Target, a DUF4298 domain-containing protein from Alcaligenaceae (possibly one domain of it): MDDRIKNIQKHEATLDKGQELVERLGALLAEWERYHPDFKALMTYYGSEQWHEDVQACDEGAFSDIQRGVLSEDGVFDLYGEQRGLNLKMIRTAVDYLEG
Starting nanobody, numbered straight along the chain: QVQLVESGGGSVQAGGSLRLSCVASGDISSFYAMGWFRQAPGKEREGVAALLVEDGFTYYADSVKGRFTVSLDNAKNTVYLQMNSLKPEDTALYYCAALEDFGPYLSRAGTYDYWGQGTQVTVSA

Here is the predicted structure of the unmutated complex.
Amino acid sequence: MDDRIKNIQKHEATLDKGQELVERLGALLAEWERYHPDFKALMTYYGSEQWHEDVQACDEGAFSDIQRGVLSEDGVFDLYGEQRGLNLKMIRTAVDYLEG
Amino acid sequence: QVQLVESGGGSVQAGGSLRLSCVASGDISSFYAMGWFRQAPGKEREGVAALLVEDGFTYYADSVKGRFTVSLDNAKNTVYLQMNSLKPEDTALYYCAALEDFGPYLSRAGTYDYWGQGTQVTVSA
């Protein structure tokens, strides 16, 4: 009897965790999808003629009173690589789940 | 076991050029990212240049942009760093690094799995 109750409680906890994870992931995916047009706009700006002019102006002292991390390459490179990698991971995870 | 072997370091005068090479023992096309890092005495290791292997998207540190070029030769299993218009501030031990699978902060050293032994670059005034 005690072993059956513990087993039921273990599986109930697993169910509850799964429901929570799916809900949070779904909400984050929806938010990320809404973000995508802004990312595309960022990538159009990055490396453009306007971006290069803004970088040069920044090097000459402009924009000192605002955050301007977008005028350095590391932030955009990191975000691009992380987004690409995470999407590849989601494809791999989905394949593993559906085939398993 | 992946091994990375750098070459091409040396001493040059300011304004000179060097080309660093990094030859990988494994298939370079299997890595997610590769890059060059450097460490001057008493300083933290910092990113210099990196690329995503599959699509060639690149990163250059602000201090080297316009002077350095990172490139990949899949046939020779080699990543290069062409360093032009060298300055004394570029003096450092330069490392090649590779990441097998994706990770966060690809511009930062902590993300990379494999490292070469480093090659010294010394730039005199």
No experiment stands behind these pages: the structures and every verdict on binding are computed.

Problem: The first mutant makes two changes to the binder, L52->I in CDR2 and S107->T in CDR3. Both are conservative swaps. How does the interface respond?

Solution: Binding is predicted to be strongly impaired, so the starting nanobody remains the working design. There, L52 packs against the target's F77 and Y80, while S107 packs on D74 and hydrogen-bonds to D78 through both backbone and side chain. The mutant has no reliable modelled placement. Threonine keeps serine's hydroxyl, so the contacts don't say which change does the harm.

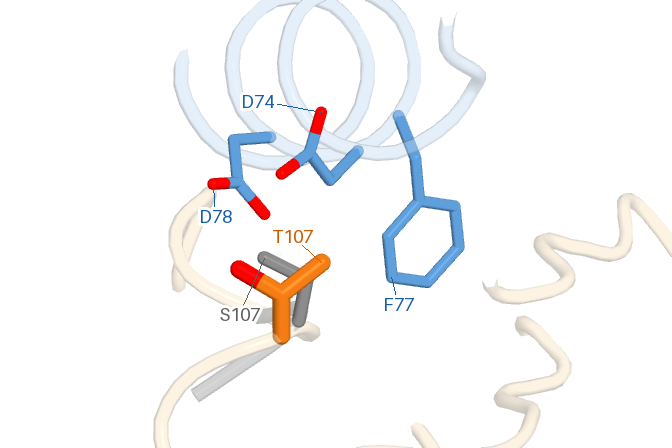
S107->T laid onto the earlier pose, with the old side chain in gray, the new one in orange and the target's D74, F77 and D78 in blue. In every panel, a dashed line is a polar contact in that particular model; a bond that most other predictions lack is treated as absent in the text.

Problem: Now two CDR3 positions change together, F102->T and S107->V. What becomes of the loop's hold on the target?

Solution: The modelled interaction gets much weaker, and the working design stays as it is. F102 starts out packed on the target's G85, L86 and K89, and S107 holds D78. Neither contact can be confirmed in the mutant. Valine has no hydroxyl to replace serine's side-chain hydrogen bond, which probably contributes, but F102->T arrives with it and the blame can't be divided.

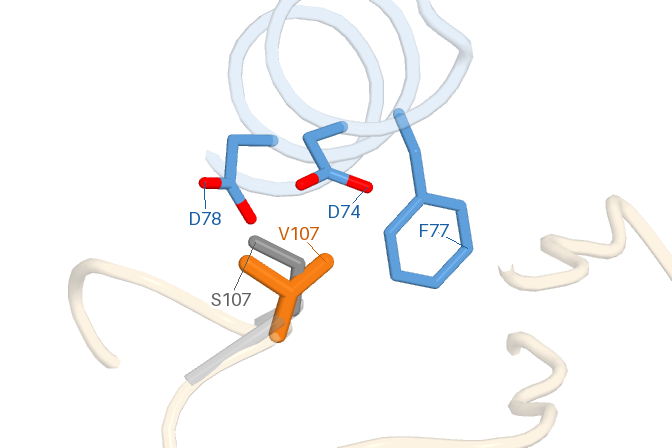
S107->V beside the target's D74, F77 and D78.

Problem: The same two positions take different residues, F102->P and S107->R. Arginine is positive, and the target's D74 and D78 are negative. Does that pairing pay?

Solution: It doesn't show: this mutant is predicted to impair binding by a wide margin, and the working design is kept. The original F102 and S107 contacts give way to an interface the model can't place with any certainty. Arginine is also far bulkier than serine, which may offset any attraction of charge, though F102->P could equally be responsible.

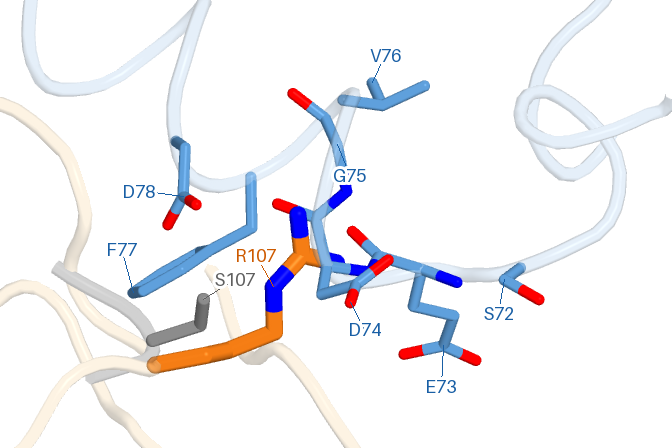
S107->R laid onto the earlier pose, near the target's S72, E73, D74, G75, V76, F77 and D78.

Problem: One change alone, L106->I in CDR3, trades a greasy side chain for another of the same size. Is leucine special here?

Solution: Apparently so, since the modelled interaction gets far weaker; leucine stays. L106 packs on the target's F77 and G81, and its backbone hydrogen-bonds to D78. With isoleucine the pose is no longer dependable. Size and greasiness are matched, so the difference in branching may matter, but the contacts don't prove it.

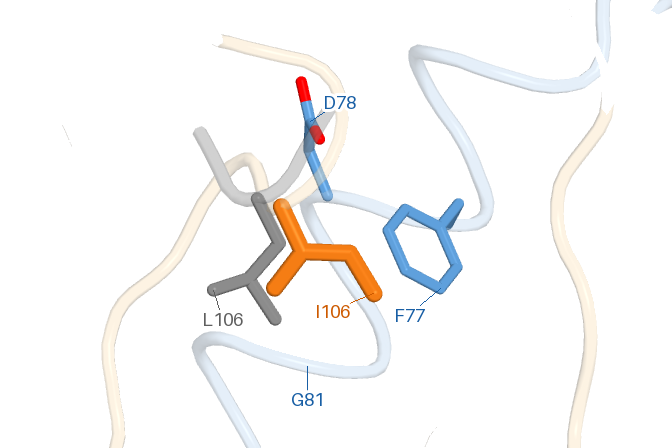
L106->I laid onto the earlier pose, with the target's F77, D78 and G81.

Problem: In CDR2, two neighbouring acids are replaced, E54->F and D55->K. What does the target make of an aromatic and a positive charge there?

Solution: A large loss of binding is predicted, and both acids are retained. In the working design E54 and D55 each form a salt bridge with the target's R84, and D55 also hydrogen-bonds to Y80. The mutant's placement is unreliable. The likely reason is charge: the pair gives up two negatives and sets a lysine near a positive arginine.

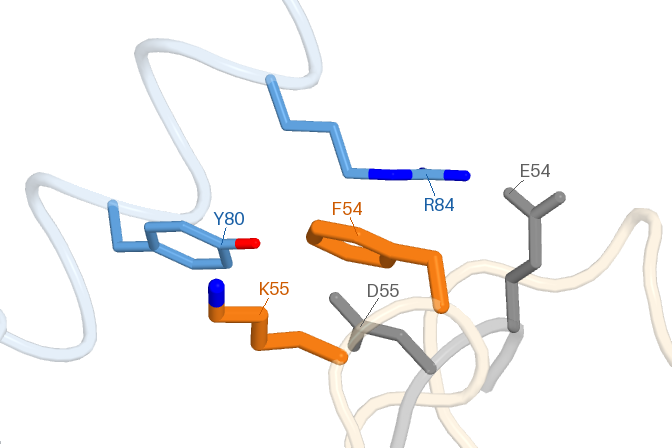
E54->F and D55->K near the target's Y80 and R84.

Problem: F102->T returns, this time with S107->T, which keeps a hydroxyl at 107. Does the gentler partner help?

Solution: Binding is still predicted to be impaired, plainly though not drastically, and the working design stands. F102's packing on the target's G85, L86 and K89 and S107's bonds to D78 can't be traced in a trustworthy pose. Threonine is smaller and more polar than phenylalanine, a plausible handicap, but the two changes remain entangled.

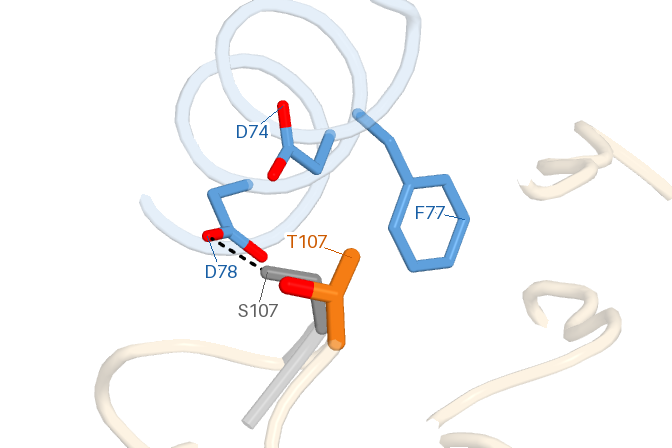
S107->T with the target's D74, F77 and D78.

Problem: Two CDR2 changes come together: E54->D, which shortens an acid, and Y59->K, which swaps an aromatic for a positive charge. Where does the balance fall?

Solution: It falls heavily against the mutant, whose modelled interaction is much weaker, so neither change is carried forward. E54 bridges to the target's R84; Y59 packs on E73, D74 and F77. Both contacts lose their dependable modelled footing. Lysine could attract the two target acids but lacks tyrosine's aromatic face, which may matter more. The pair doesn't settle it.

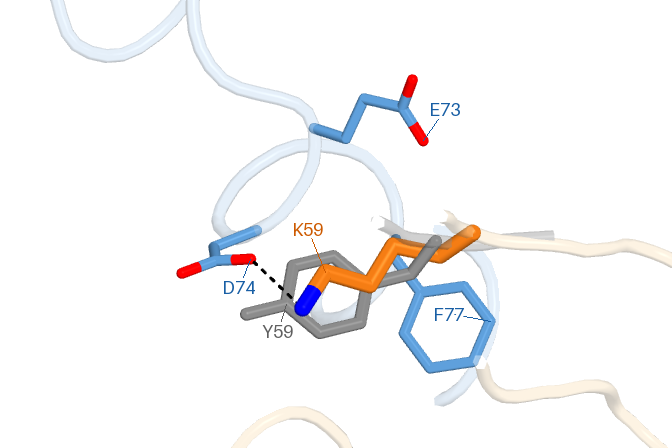
Y59->K near the target's E73, D74 and F77.

Problem: Y32->F in CDR1 removes a hydroxyl, while T58->N in CDR2 exchanges one polar side chain for another. What is the net effect?

Solution: This mutant is predicted to improve binding and becomes the working design, with F32 and N58. Y32's side chain hydrogen-bonds to the backbone of the target's G81 and G85; F32 gives that up but still packs on G85. Position 58 has only slight contact, with E73 and F77 before and F77 after. Perhaps the hydroxyl's bonds don't repay the cost of burying it, though T58->N may share the credit.

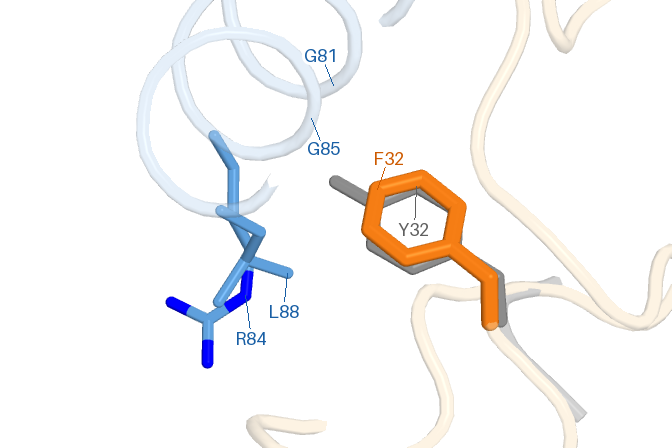
Y32->F with the target's G81, R84, G85 and L88.

Problem: On this new background, CDR3 takes F102->P and G103->A. Can the loop accept a proline and a small added methyl?

Solution: Not according to the model, which predicts much poorer binding; F102 and G103 stay. F102 now packs on the target's G85, L88, K89 and R92, while G103 only grazes E82. No trustworthy pose emerges for the mutant. Proline stiffens a backbone and is smaller than phenylalanine, so it is a reasonable suspect, but not an isolated one.

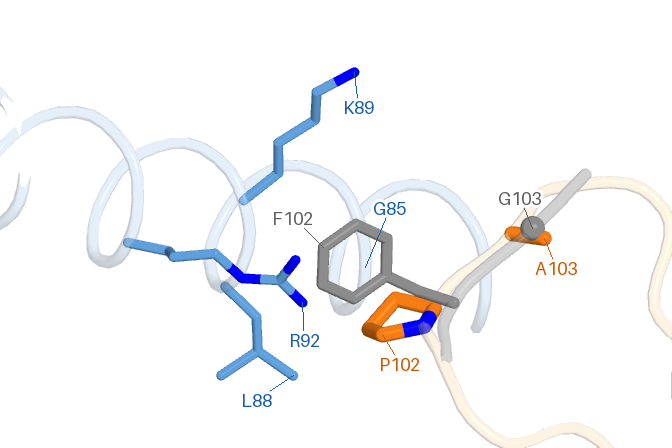
F102->P and G103->A laid onto the earlier pose, with the target's G85, L88, K89 and R92.

Problem: L52->S is made by itself in CDR2, putting a small polar side chain where a greasy one sits. How much rides on that leucine?

Solution: A great deal, as the modelled interaction weakens sharply and L52 is kept. It packs on the target's F77, Y80 and G81, and with serine the model can no longer settle on an interface. Serine is probably too small and too polar to replace that greasy contact.

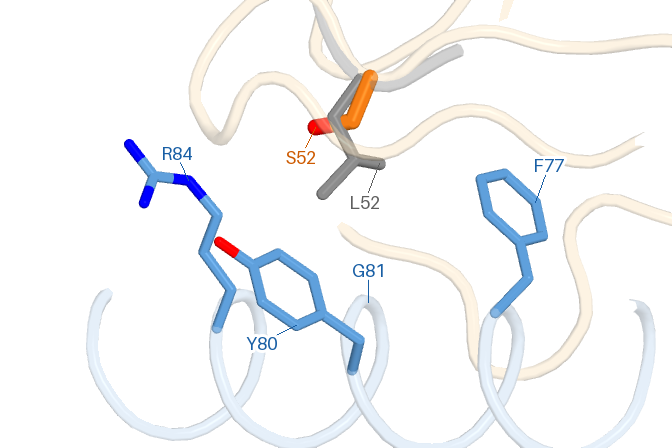
L52->S laid onto the earlier pose, with the target's F77, Y80, G81 and R84.

Problem: E54->D is back, now alone. It keeps the negative charge on a shorter side chain. Does length matter?

Solution: Binding is predicted to improve, and D54 joins the working design. The salt bridge to the target's R84 is present before and after, so charge is conserved, but the listed contacts don't explain the gain. The result also shifts suspicion for the earlier double mutant towards Y59->K, with the caution that the background has since changed.

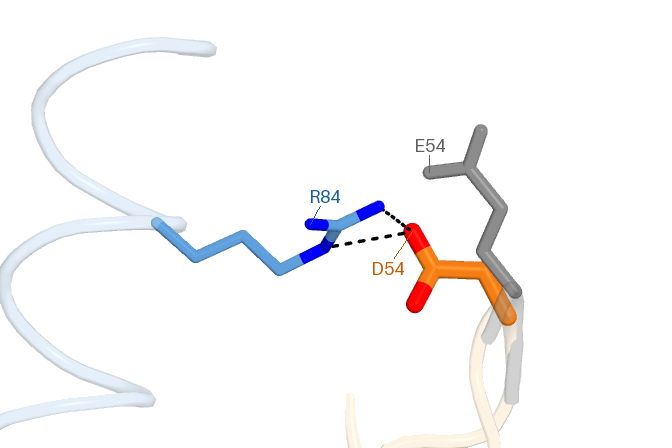
E54->D facing the target's R84.

Problem: Two CDR3 aromatics shrink at once, F102->V and Y105->G. What is left of the loop's grip?

Solution: Enough, and more: the modelled interaction gets stronger, and V102 and G105 are carried forward. F102 packs on the target's G85 just before the change; V102 packs on both E82 and G85. Position 105 keeps its backbone hydrogen bond to E82. Elsewhere D55 gains packing on R84 and L106 on E82, while F32 loses L88. Smaller side chains may let the loop fit more closely, but the two changes can't be credited separately.

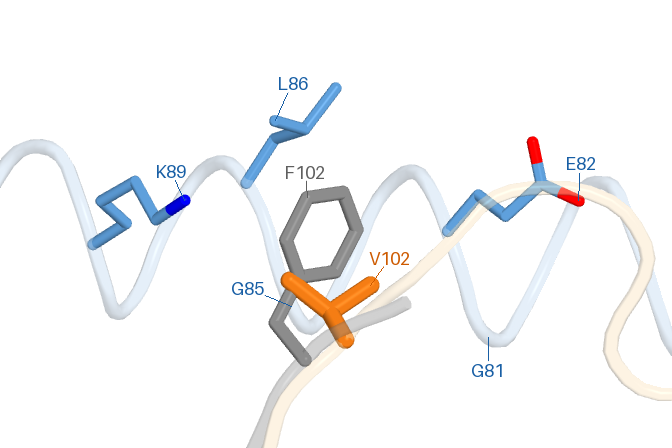
F102->V with the target's G81, E82, G85, L86 and K89.

Problem: A50->W puts a large aromatic in CDR2, and P104->G loosens CDR3. Is there room for the bulk?

Solution: The prediction is a severe loss of binding, and the working design is unchanged. A50 packs on the target's F77 and P104 just brushes E82; neither contact survives in a pose worth trusting. Tryptophan may simply be too big for alanine's place, although P104->G is not ruled out.

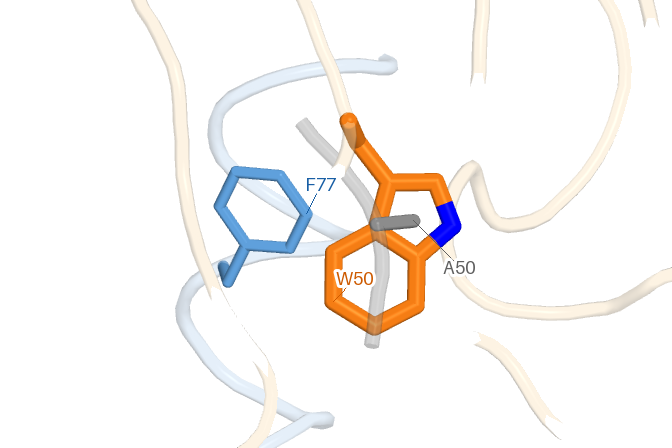
A50->W beside the target's F77.

Problem: Y59->F drops a hydroxyl in CDR2, and L106->H brings a polar ring into CDR3. Which features does the interface miss?

Solution: Something essential, because binding is predicted to be greatly impaired, and Y59 and L106 remain. Y59 packs on the target's E73, D74 and F77; L106 packs on F77, G81 and E82 and bonds to D78 through its backbone. The mutant's pose is unsettled. Histidine's polarity suits a greasy contact poorly, and L106->I fails even alone, so position 106 is the likelier culprit, though not a proven one.

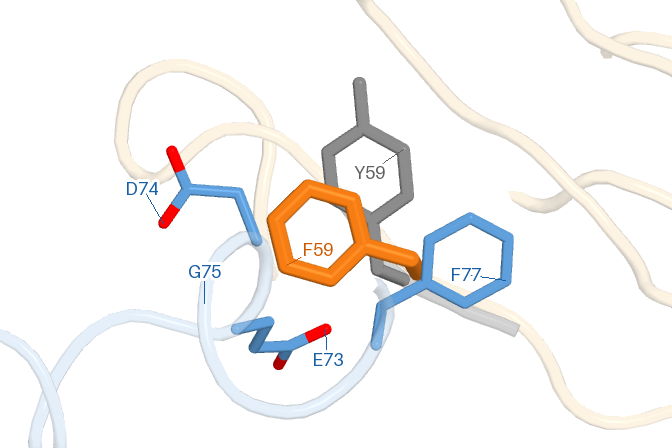
Y59->F laid onto the earlier pose, with the target's E73, D74, G75 and F77.

Problem: F32->T in CDR1 is paired with G105->K in CDR3, where lysine could meet the target's E82. Does the new charge compensate for the lost ring?

Solution: No such benefit appears; the modelled interaction is far weaker, and F32 and G105 stay. F32 packs on the target's G81 and G85, and G105 bonds to E82 through its backbone. Neither is reliably placed in the mutant. Losing the aromatic ring is a plausible cause, but lysine's part is unknown.

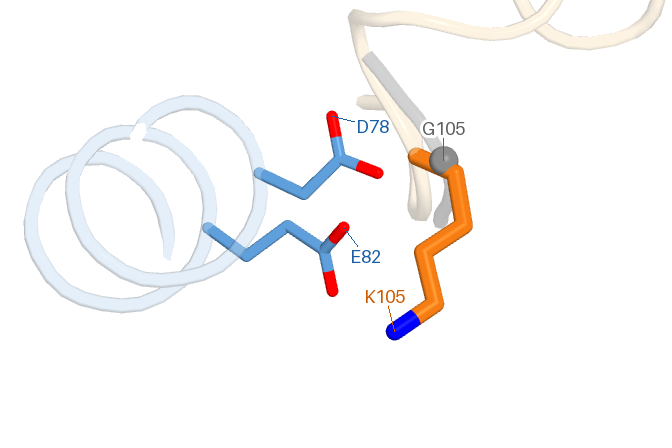
G105->K laid onto the earlier pose, with the target's D78 and E82.

Problem: V102->N makes position 102 polar, while G105->Y restores the starting residue at 105. How does the loop fare?

Solution: Poorly: the mutant is predicted to impair binding by a large margin, and V102 and G105 are kept. N102 still packs on the target's G85 but loses E82, and Y105 keeps the backbone bond to E82. D101 also loses its salt bridge with R92, and L106 its packing on E82. Asparagine's polarity may suit this spot less than valine's greasiness, yet the tyrosine changes alongside it.

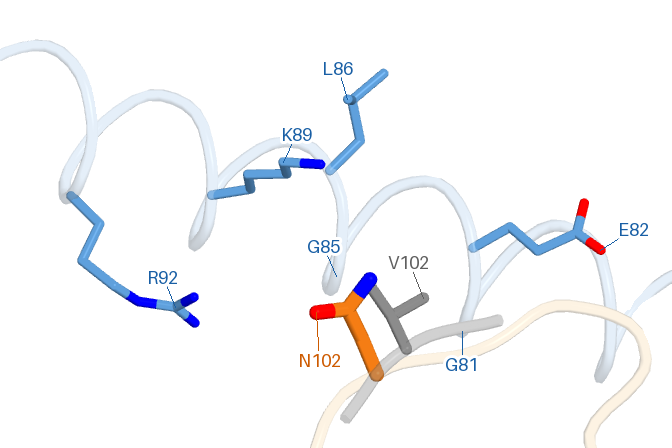
V102->N with the target's G81, E82, G85, L86, K89 and R92.

The overall best is therefore the working design with F32, D54, N58, V102 and G105, predicted to bind far more strongly than the start: QVQLVESGGGSVQAGGSLRLSCVASGDISSFFAMGWFRQAPGKEREGVAALLVDDGFNYYADSVKGRFTVSLDNAKNTVYLQMNSLKPEDTALYYCAALEDVGPGLSRAGTYDYWGQGTQVTVSA

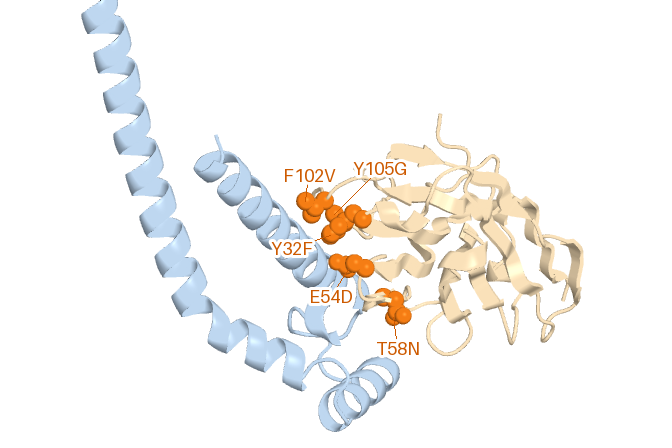
The whole final complex, with the target in pale blue, the binder in pale orange and the changed side chains as orange spheres.

What does this target want from a binder? The predictions favor leucine at 52 and 106, against the target's F77 and G81; single changes there, to serine and isoleucine respectively, cost a great deal. They favor acids at 54 and 55 facing R84, with aspartate better than glutamate at 54, and give no support to an aromatic and a lysine in their place. Around F77, the best design keeps a small A50 and aromatic F57 and Y59; F57 is never tested, and the failures at 50 and 59 all involve a second change. Phenylalanine at 32 and valine at 102 with glycine at 105 look favorable, again from paired changes. S107 is best left alone for its bonds to D78, as every replacement fails, though always in company. D101 is worth keeping for its salt bridge with R92. Above all, the predictions advise against polar replacements on the greasy contacts and against giving up negative charge near R84.